An acidic protein surface with exposed greasy side chains poses a double problem: a binder must cover the nonpolar groups while replacing the water it strips from nearby carboxylates. The target here, an OB-fold protein from Eggerthella, presented such a surface to a nanobody. Every structure and binding outcome below came from computation, and none from experiment.

Target: MVYHAWKYDDPSLSYNSYTVADLLNELEGNAMRAKDAHKNELVQLKGYIAGFDASGSYVTVGTSDRWSFDDVRCDIETDEQKAILSDHSVGDYICLQGKITMVGELLGYSMDIHRIL

Starting nanobody: QVQLVESGGGVVQPGRSLRLSCAASGSIDGLYLMGWYRQAPGKQRELVASIKAGDGKTNYADSVKGRFTISRDNSKNTMYLQMNSLKPEDTAVYYCYALILDFASIYSYRKVLYWGQGTQVTVSS

Backbone model:
């Protein structure tokens, strides 16, 4: 543990990069394989902000398809993250790193945010 | 809240057909997706078919493509699964489900999932 560093500042951590569309296509193709591949995986997620939880607990990040509510729930973990996200709007392109915590055919993906890039 | 009731299950010979129904009651405001899961003894639940409420886009498990057809009626309160060319491997309890978007505002929503009680389908000679 490095001194007062945010626990995800470790430079040895490696994040695999995906778009939301990539993750959703894998889930639609084979949910069991998607769960085996991505649950607990460190990912860099790229997509478009689809919504904000009114209580500030999470944001949803989707594809560019504004007719879709197939998205990734990205849980806000720190006040710094909340402050950064409060300056964003629905439709903004965003890149963030975190850990996928849930993979389900019906509720989709969830992740914990480590940092916003 | 939503209640889902399946019907149409039964015992049939291989190669025959069944039609499952799923009747929804209660408030279906925010309905996004409906579909069917099945669970055979000793196995995990698997997705069978789904249909989007808005545009009617369907999705099917590979094991049922070309044999099963999911649909909704014009009332949008009842969903159907037409199961043709049934095989012993299709033997399972079939559950309908509904995914509801619960909006607090136009930009703030959560997904709520409802399940039916299940209906048995048995395919055997």
């Amino acid at each position: 543990m490095v001194y007062h560093a945010w626990k995800y500042d470790d430079p040895s951590l490696s994040y695999n990069s995906y778009t939301v569309a990539d993750l959703l296509n894998e889930l639609e193709g084979n949910a069991m394989r998607a769960k085996d591949a991505h649950k607990n995986e460190l990912v860099q997620l790229k997509g478009y902000i689809a919504g904000f939880d009114a209580s500030g607990s999470y944001v949803t990040v989707g594809t560019s398809d504004r007719w879709s509510f197939d998205d990734v729930r990205c849980d806000i973990e720190t006040d710094e993250q909340k402050a950064i996200l409060s300056d964003h709007s629905v439709g903004d392109y965003i890149c963030l790193q975190g850990k996928i915590t849930m993979v389900g055919e019906l509720l989709g993906y969830s992740m914990d945010i480590h940092r916003i890039l | 809240q939503v209640q889902l009731v399946e019907s149409g299950g039964g015992v049939v010979q291989p190669g025959r057909s069944l039609r499952l129904s799923c009747a929804a009651s209660g408030s279906i405001d925010g309905l996004y997706l409906m579909g069917w899961y099945r669970q055979a003894p000793g196995k995990q639940r698997e997705l069978v078919a789904s249909i989007k409420a808005g545009d009617g886009k369907t999705n099917y498990a590979d094991s049922v493509k070309g044999r099963f057809t999911i649909s909704r009626d014009n009332s949008k309160n009842t969903m159907y699964l037409q199961m043709n060319s049934l095989k012993p491997e299709d033997t399972a309890v079939y559950y309908c489900y509904a995914l509801i978007l619960d909006f607090a505002s136009i930009y703030s929503y959560r997904k709520v999932l409802y399940w039916g009680q299940g209906t048995q389908v048995t395919v055997s000679s």

Numbering is sequential along each chain, not by an antibody scheme. In the starting model, the nanobody's CDR1 and CDR3 loops surrounded target F69, while its framework and CDR3 covered target L106. Binder K52 and K111 formed salt bridges with target D70 and D71, respectively. Each mutant was made from, and compared with, the best design so far, called the working design. All swaps were in the binder.

## Mutant 1: Position 32

Y32→D replaced a CDR1 tyrosine that lay against target F69 and D70, hydrogen bonding to their backbone and to the D70 side chain. Computed binding went down, and no reliable pose emerged. Aspartate probably covered F69 poorly and repelled D70.

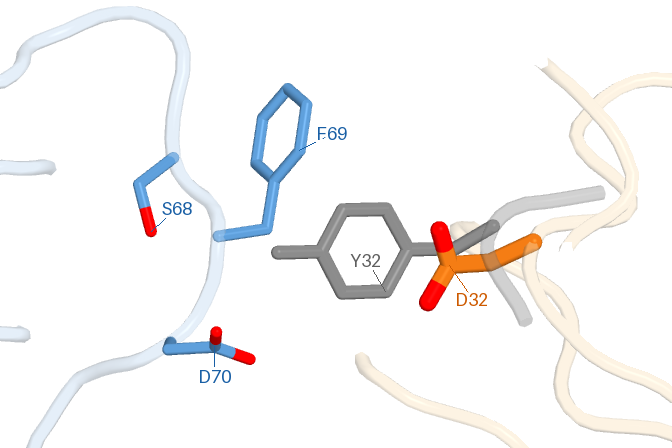
Y32→D near target S68, F69 and D70, with the old side chain gray, the new one orange and target residues blue. Each close-up shows one of several predicted models, with close polar atoms joined by dashes; the discussion ignores those that don't recur across predictions.

## Mutant 2: CDR1 and CDR3

Y32→E came with L101→D, Y109→F and R110→I in CDR3. Binder Y32, L101 and Y109 all touched target F69; Y109 also hydrogen bonded to target Y58 and D71, and R110 grazed Y58. Computed binding fell, leaving the pose uncertain. Added carboxylates around F69 plausibly suited neither its ring nor its acidic neighbors, though no swap was isolated.

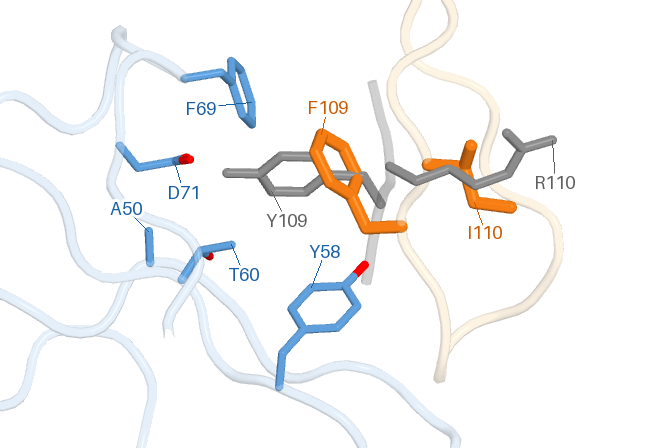
Y109→F and R110→I, overlaid on the earlier pose, near target A50, Y58, T60, F69 and D71.

## Mutant 3: Position 54

G54→K added a side chain at a CDR2 position with no persistent target contact. Computed binding went up sharply, and this became the working design.

The lysine formed a salt bridge with target D65 and rested against W67, a fit that likely exploited both its charged tip and its nonpolar stem. Elsewhere, binder K57 paired with target E28, L99 reached target L106, and Y109 met target A50, while Y32 lost its hydrogen bonds to the target backbone.

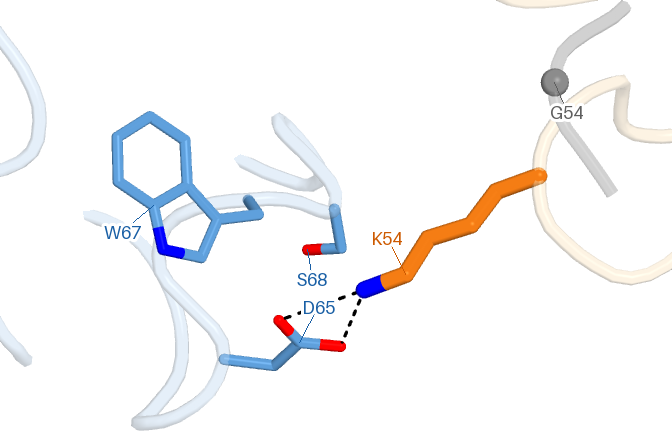
G54→K beside target D65, W67 and S68.

## Mutant 4: Positions 106 and 107

I106→R and Y107→I changed adjacent CDR3 residues. Binder I106 had no lasting contact, whereas Y107 touched target V90 and made a backbone-to-backbone hydrogen bond with target F52. Computed binding rose, and both swaps were carried forward.

I107 preserved both interactions, so the aromatic ring appeared dispensable. R106 found no regular partner, and binder S108 gained contact with target A54. These small differences did not clearly explain the gain.

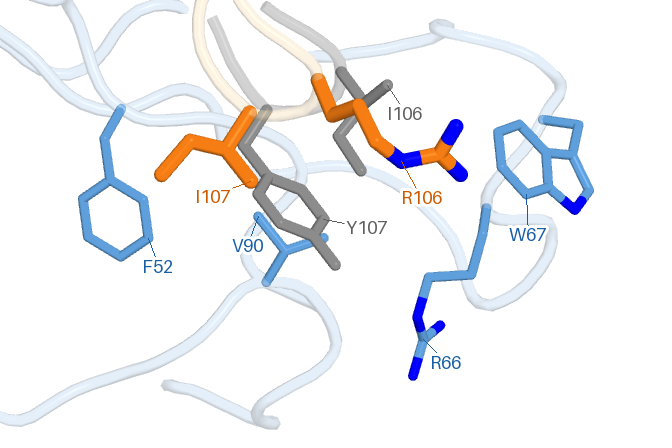
Y107→I and I106→R with target F52, R66, W67 and V90.

## Mutant 5: All three loops

This mutant combined Y32→L, K57→R, Y97→F and L113→D. Binder Y32 had contacted target F69 and D70, K57 had paired with E28, and Y97 and L113 had covered L106. Computed binding dropped steeply, with no dependable pose. Aspartate against the nonpolar target L106 was one plausible cause.

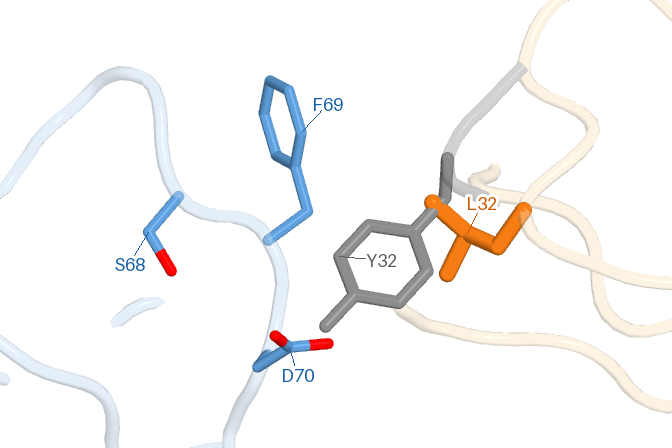
Y32→L near target S68, F69 and D70.

## Mutant 6: Back to position 54

K54→G removed the lysine that engaged target D65 and W67. Computed binding went far down. Glycine held neither contact and binder L99 left target L106. Binder Y32 and S108 regained hydrogen bonds to the target backbone, but these apparently could not replace the lysine. The reversal supported a direct role for that side chain.

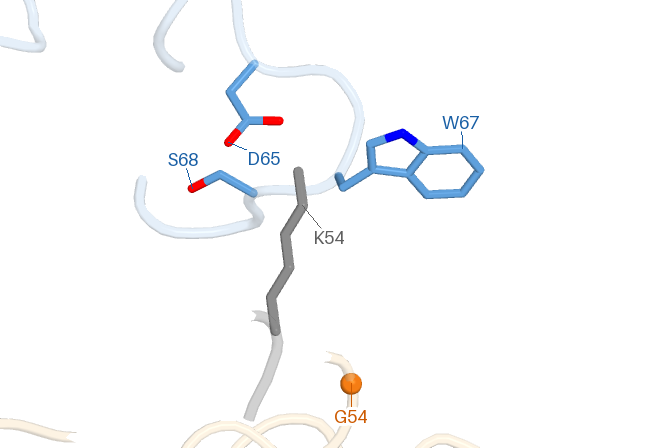
K54→G beside target D65, W67 and S68.

## Mutant 7: Position 101

L101→A shortened a CDR3 side chain lying against target F69. A large fall in computed binding followed, and the complex could not be modelled reliably. With the neighboring binder residues unchanged, the smaller group may have left F69 poorly enclosed.

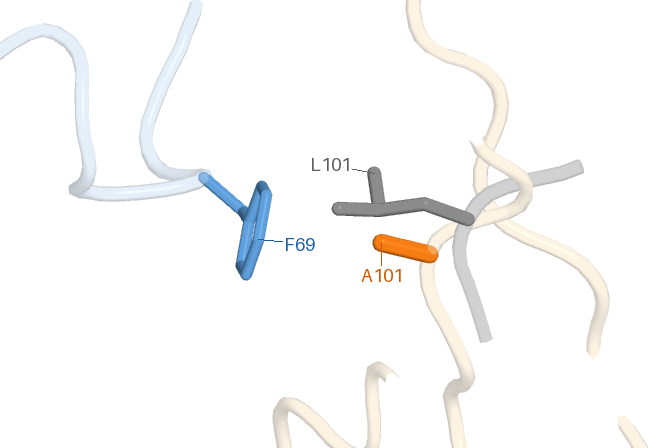
L101→A next to target F69.

## Mutant 8: Positions 30 and 32

G30→N and Y32→V altered CDR1, where the glycine had no sustained contact and the tyrosine touched target F69 and hydrogen bonded to D70. Computed binding went down heavily, without a trustworthy pose. The contacts could not distinguish the loss of tyrosine from a change in loop shape on replacing glycine.

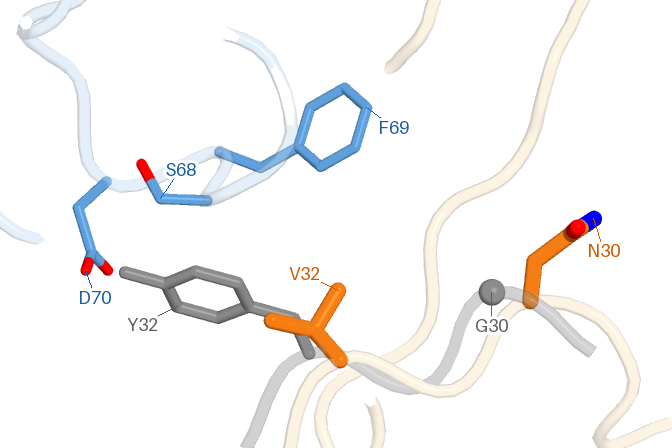
Y32→V and G30→N with target S68, F69 and D70.

## Mutant 9: Along CDR3

The swaps were F103→L, R106→G, S108→K and K111→Q. Binder F103 and K111 had touched target F69, with K111 also bonding to its backbone and pairing with D71. S108 had engaged target F52 and A54, and R106 had no fixed partner. Computed binding sank sharply, and the pose became doubtful. Neutral glutamine could not preserve the D71 salt bridge, which may have contributed.

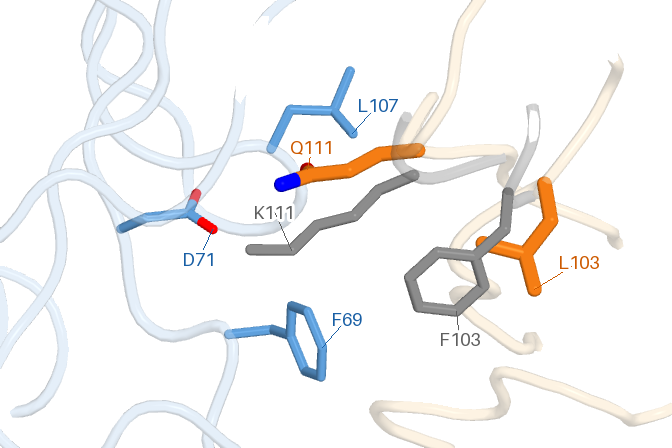
K111→Q and F103→L, overlaid on the earlier pose, near target F69, D71 and L107.

## Mutant 10: Nonpolar contacts in CDR3

Y97→I, L99→N, L101→T and I107→S were made together. Binder Y97 and L99 had covered target L106, L101 had touched F69, and I107 had met F52 and V90. The result was much lower computed binding and no convincing pose. Smaller or more polar side chains probably weakened several hydrophobic contacts at once.

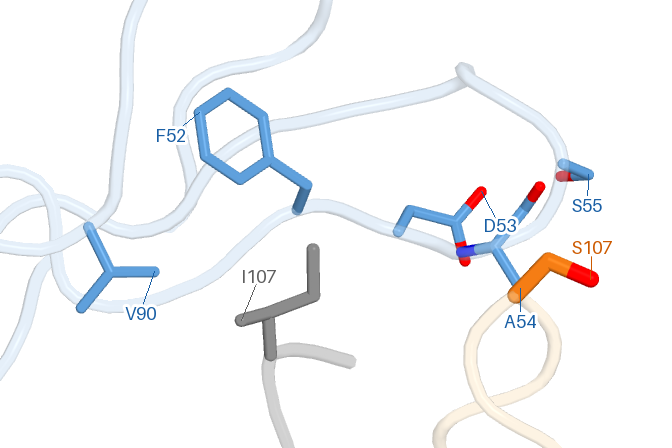
I107→S, overlaid on the earlier pose, near target F52, D53, A54, S55 and V90.

## Mutant 11: CDR2 and CDR3

K54→P accompanied Y97→Q, L101→R and I107→R. The old residues had engaged, in order, target D65 and W67, L106, F69, and F52 and V90. Computed binding plunged, and no placement was reliable. Besides removing a salt bridge, the swaps put polar groups against nonpolar patches, suggesting that positive charge needed a nearby acid to be useful.

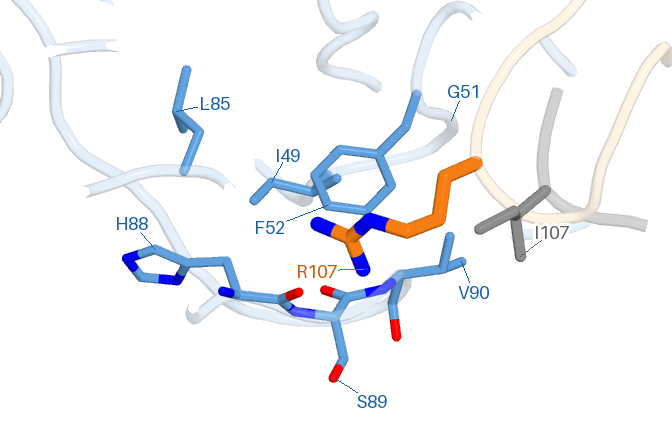
I107→R, overlaid on the earlier pose, near target I49, G51, F52, L85, H88, S89 and V90.

## Mutant 12: Two neighboring pairs

Y32→V and L33→T in CDR1 joined L101→A and D102→E in CDR3. Binder Y32 had contacted target F69 and D70, and L101 had touched F69; L33 and D102 had no consistent contacts. Computed binding went up, and the working design took on all four swaps.

V32 and A101 both touched target F69, while T33 and E102 stayed without regular partners. Binder F103 reached target W67, the backbone of R106 hydrogen bonded to target R66, and L99 lost its hold on target L106.

L101→A alone, and Y32→V with G30→N, had each lowered computed binding greatly. Here the loops may have settled around F69 in a new way that required several changes together, so no single swap could take the credit.

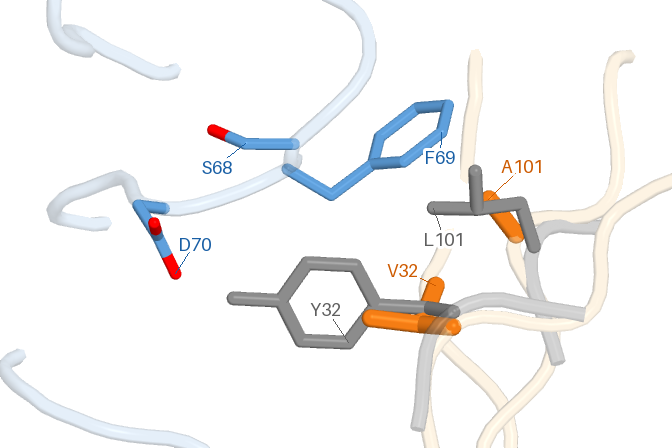
Y32→V and L101→A with target S68, F69 and D70.

## Mutant 13: Position 54 again

K54→H exchanged the lysine paired with target D65 for an imidazole ring. Computed binding held about level, and the working design kept lysine. Histidine hydrogen bonded to D65 and lay against D65, W67 and S68 of the target. That broader contact plausibly made up for the salt bridge.

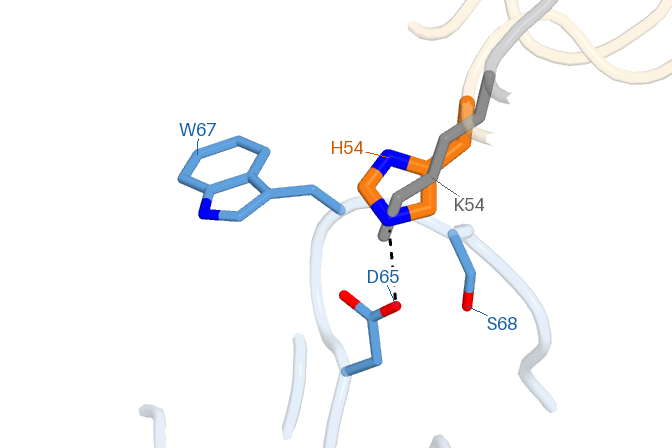
K54→H beside target D65, W67 and S68.

## Mutant 14: Charges and rings

This mutant carried K52→T, Y97→D, L99→F and Y109→F. Binder K52 had paired with target D70, Y97 had covered L106, and L99 had brushed L106 and L107. Y109 had lain across target A50, G51, T60 and F69, hydrogen bonding to T60 and D71. Computed binding fell a long way, with the pose unresolved. Losing a salt bridge and the Y109 hydroxyl, or placing aspartate against target L106, could each have mattered.

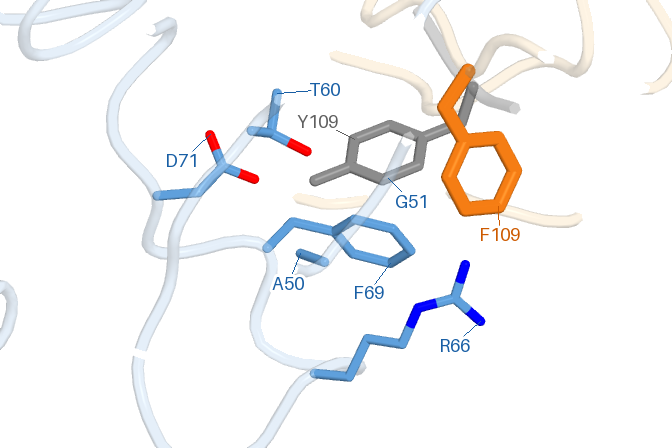
Y109→F, overlaid on the earlier pose, near target A50, G51, T60, R66, F69 and D71.

## Mutant 15: Around target F69 and L106

V32→M, Y97→F, F103→I and Y109→S were combined. Binder V32, F103 and Y109 had surrounded target F69, with F103 also touching W67 and Y109 bonding to T60 and D71; Y97 had met L106. Computed binding went down markedly, and no credible pose remained. Removing the rings at 103 and 109 may have opened the enclosure around F69.

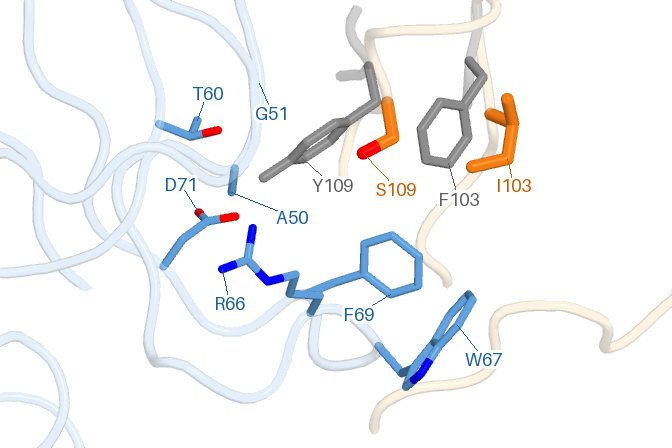
Y109→S and F103→I with target A50, G51, T60, R66, W67, F69 and D71.

## The resulting design

Mutant 12 was the best overall, with a confidently predicted interface and computed binding far above the start. It carried Y32→V, L33→T, G54→K, L101→A, D102→E, I106→R and Y107→I.

Final nanobody: QVQLVESGGGVVQPGRSLRLSCAASGSIDGLVTMGWYRQAPGKQRELVASIKAKDGKTNYADSVKGRFTISRDNSKNTMYLQMNSLKPEDTAVYYCYALIAEFASRISYRKVLYWGQGTQVTVSS

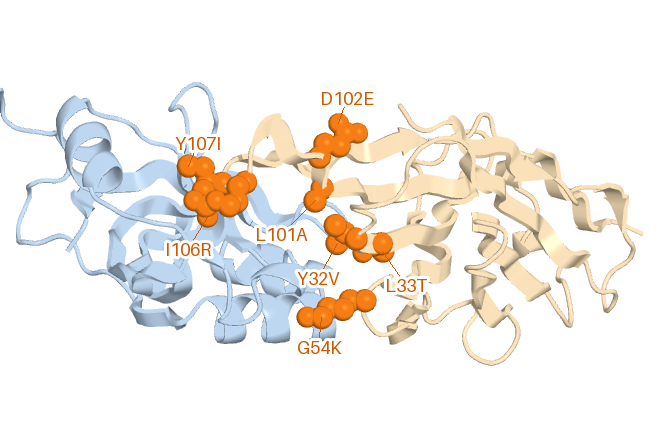
The final complex, with the target pale blue, the binder pale orange and side chains that differ from the start as orange spheres.

## What the target wanted

The predictions favored a fitted nonpolar enclosure for target F69, built from small residues at binder 32 and 101 and aromatic rings at 103 and 109. Target L106 was covered by binder Y37, Y97, L113 and W115. Binder 107 paired its backbone with target F52 and needed only a hydrophobic side chain, such as isoleucine, beside V90.

Around these patches, the models favored complementing the acids: binder K52 for target D70, K57 for E28, K111 and the Y109 hydroxyl for D71, and Y37 for E105. The clearest evidence concerned binder 54, where lysine or histidine reached target D65 and glycine fared far worse.

The predictions disfavored an acid at binder 32 and, less conclusively because the swaps were grouped, charged or polar replacements facing target F69, V90 or L106. Trimming side chains around F69 was favored only as a combined change to both loops.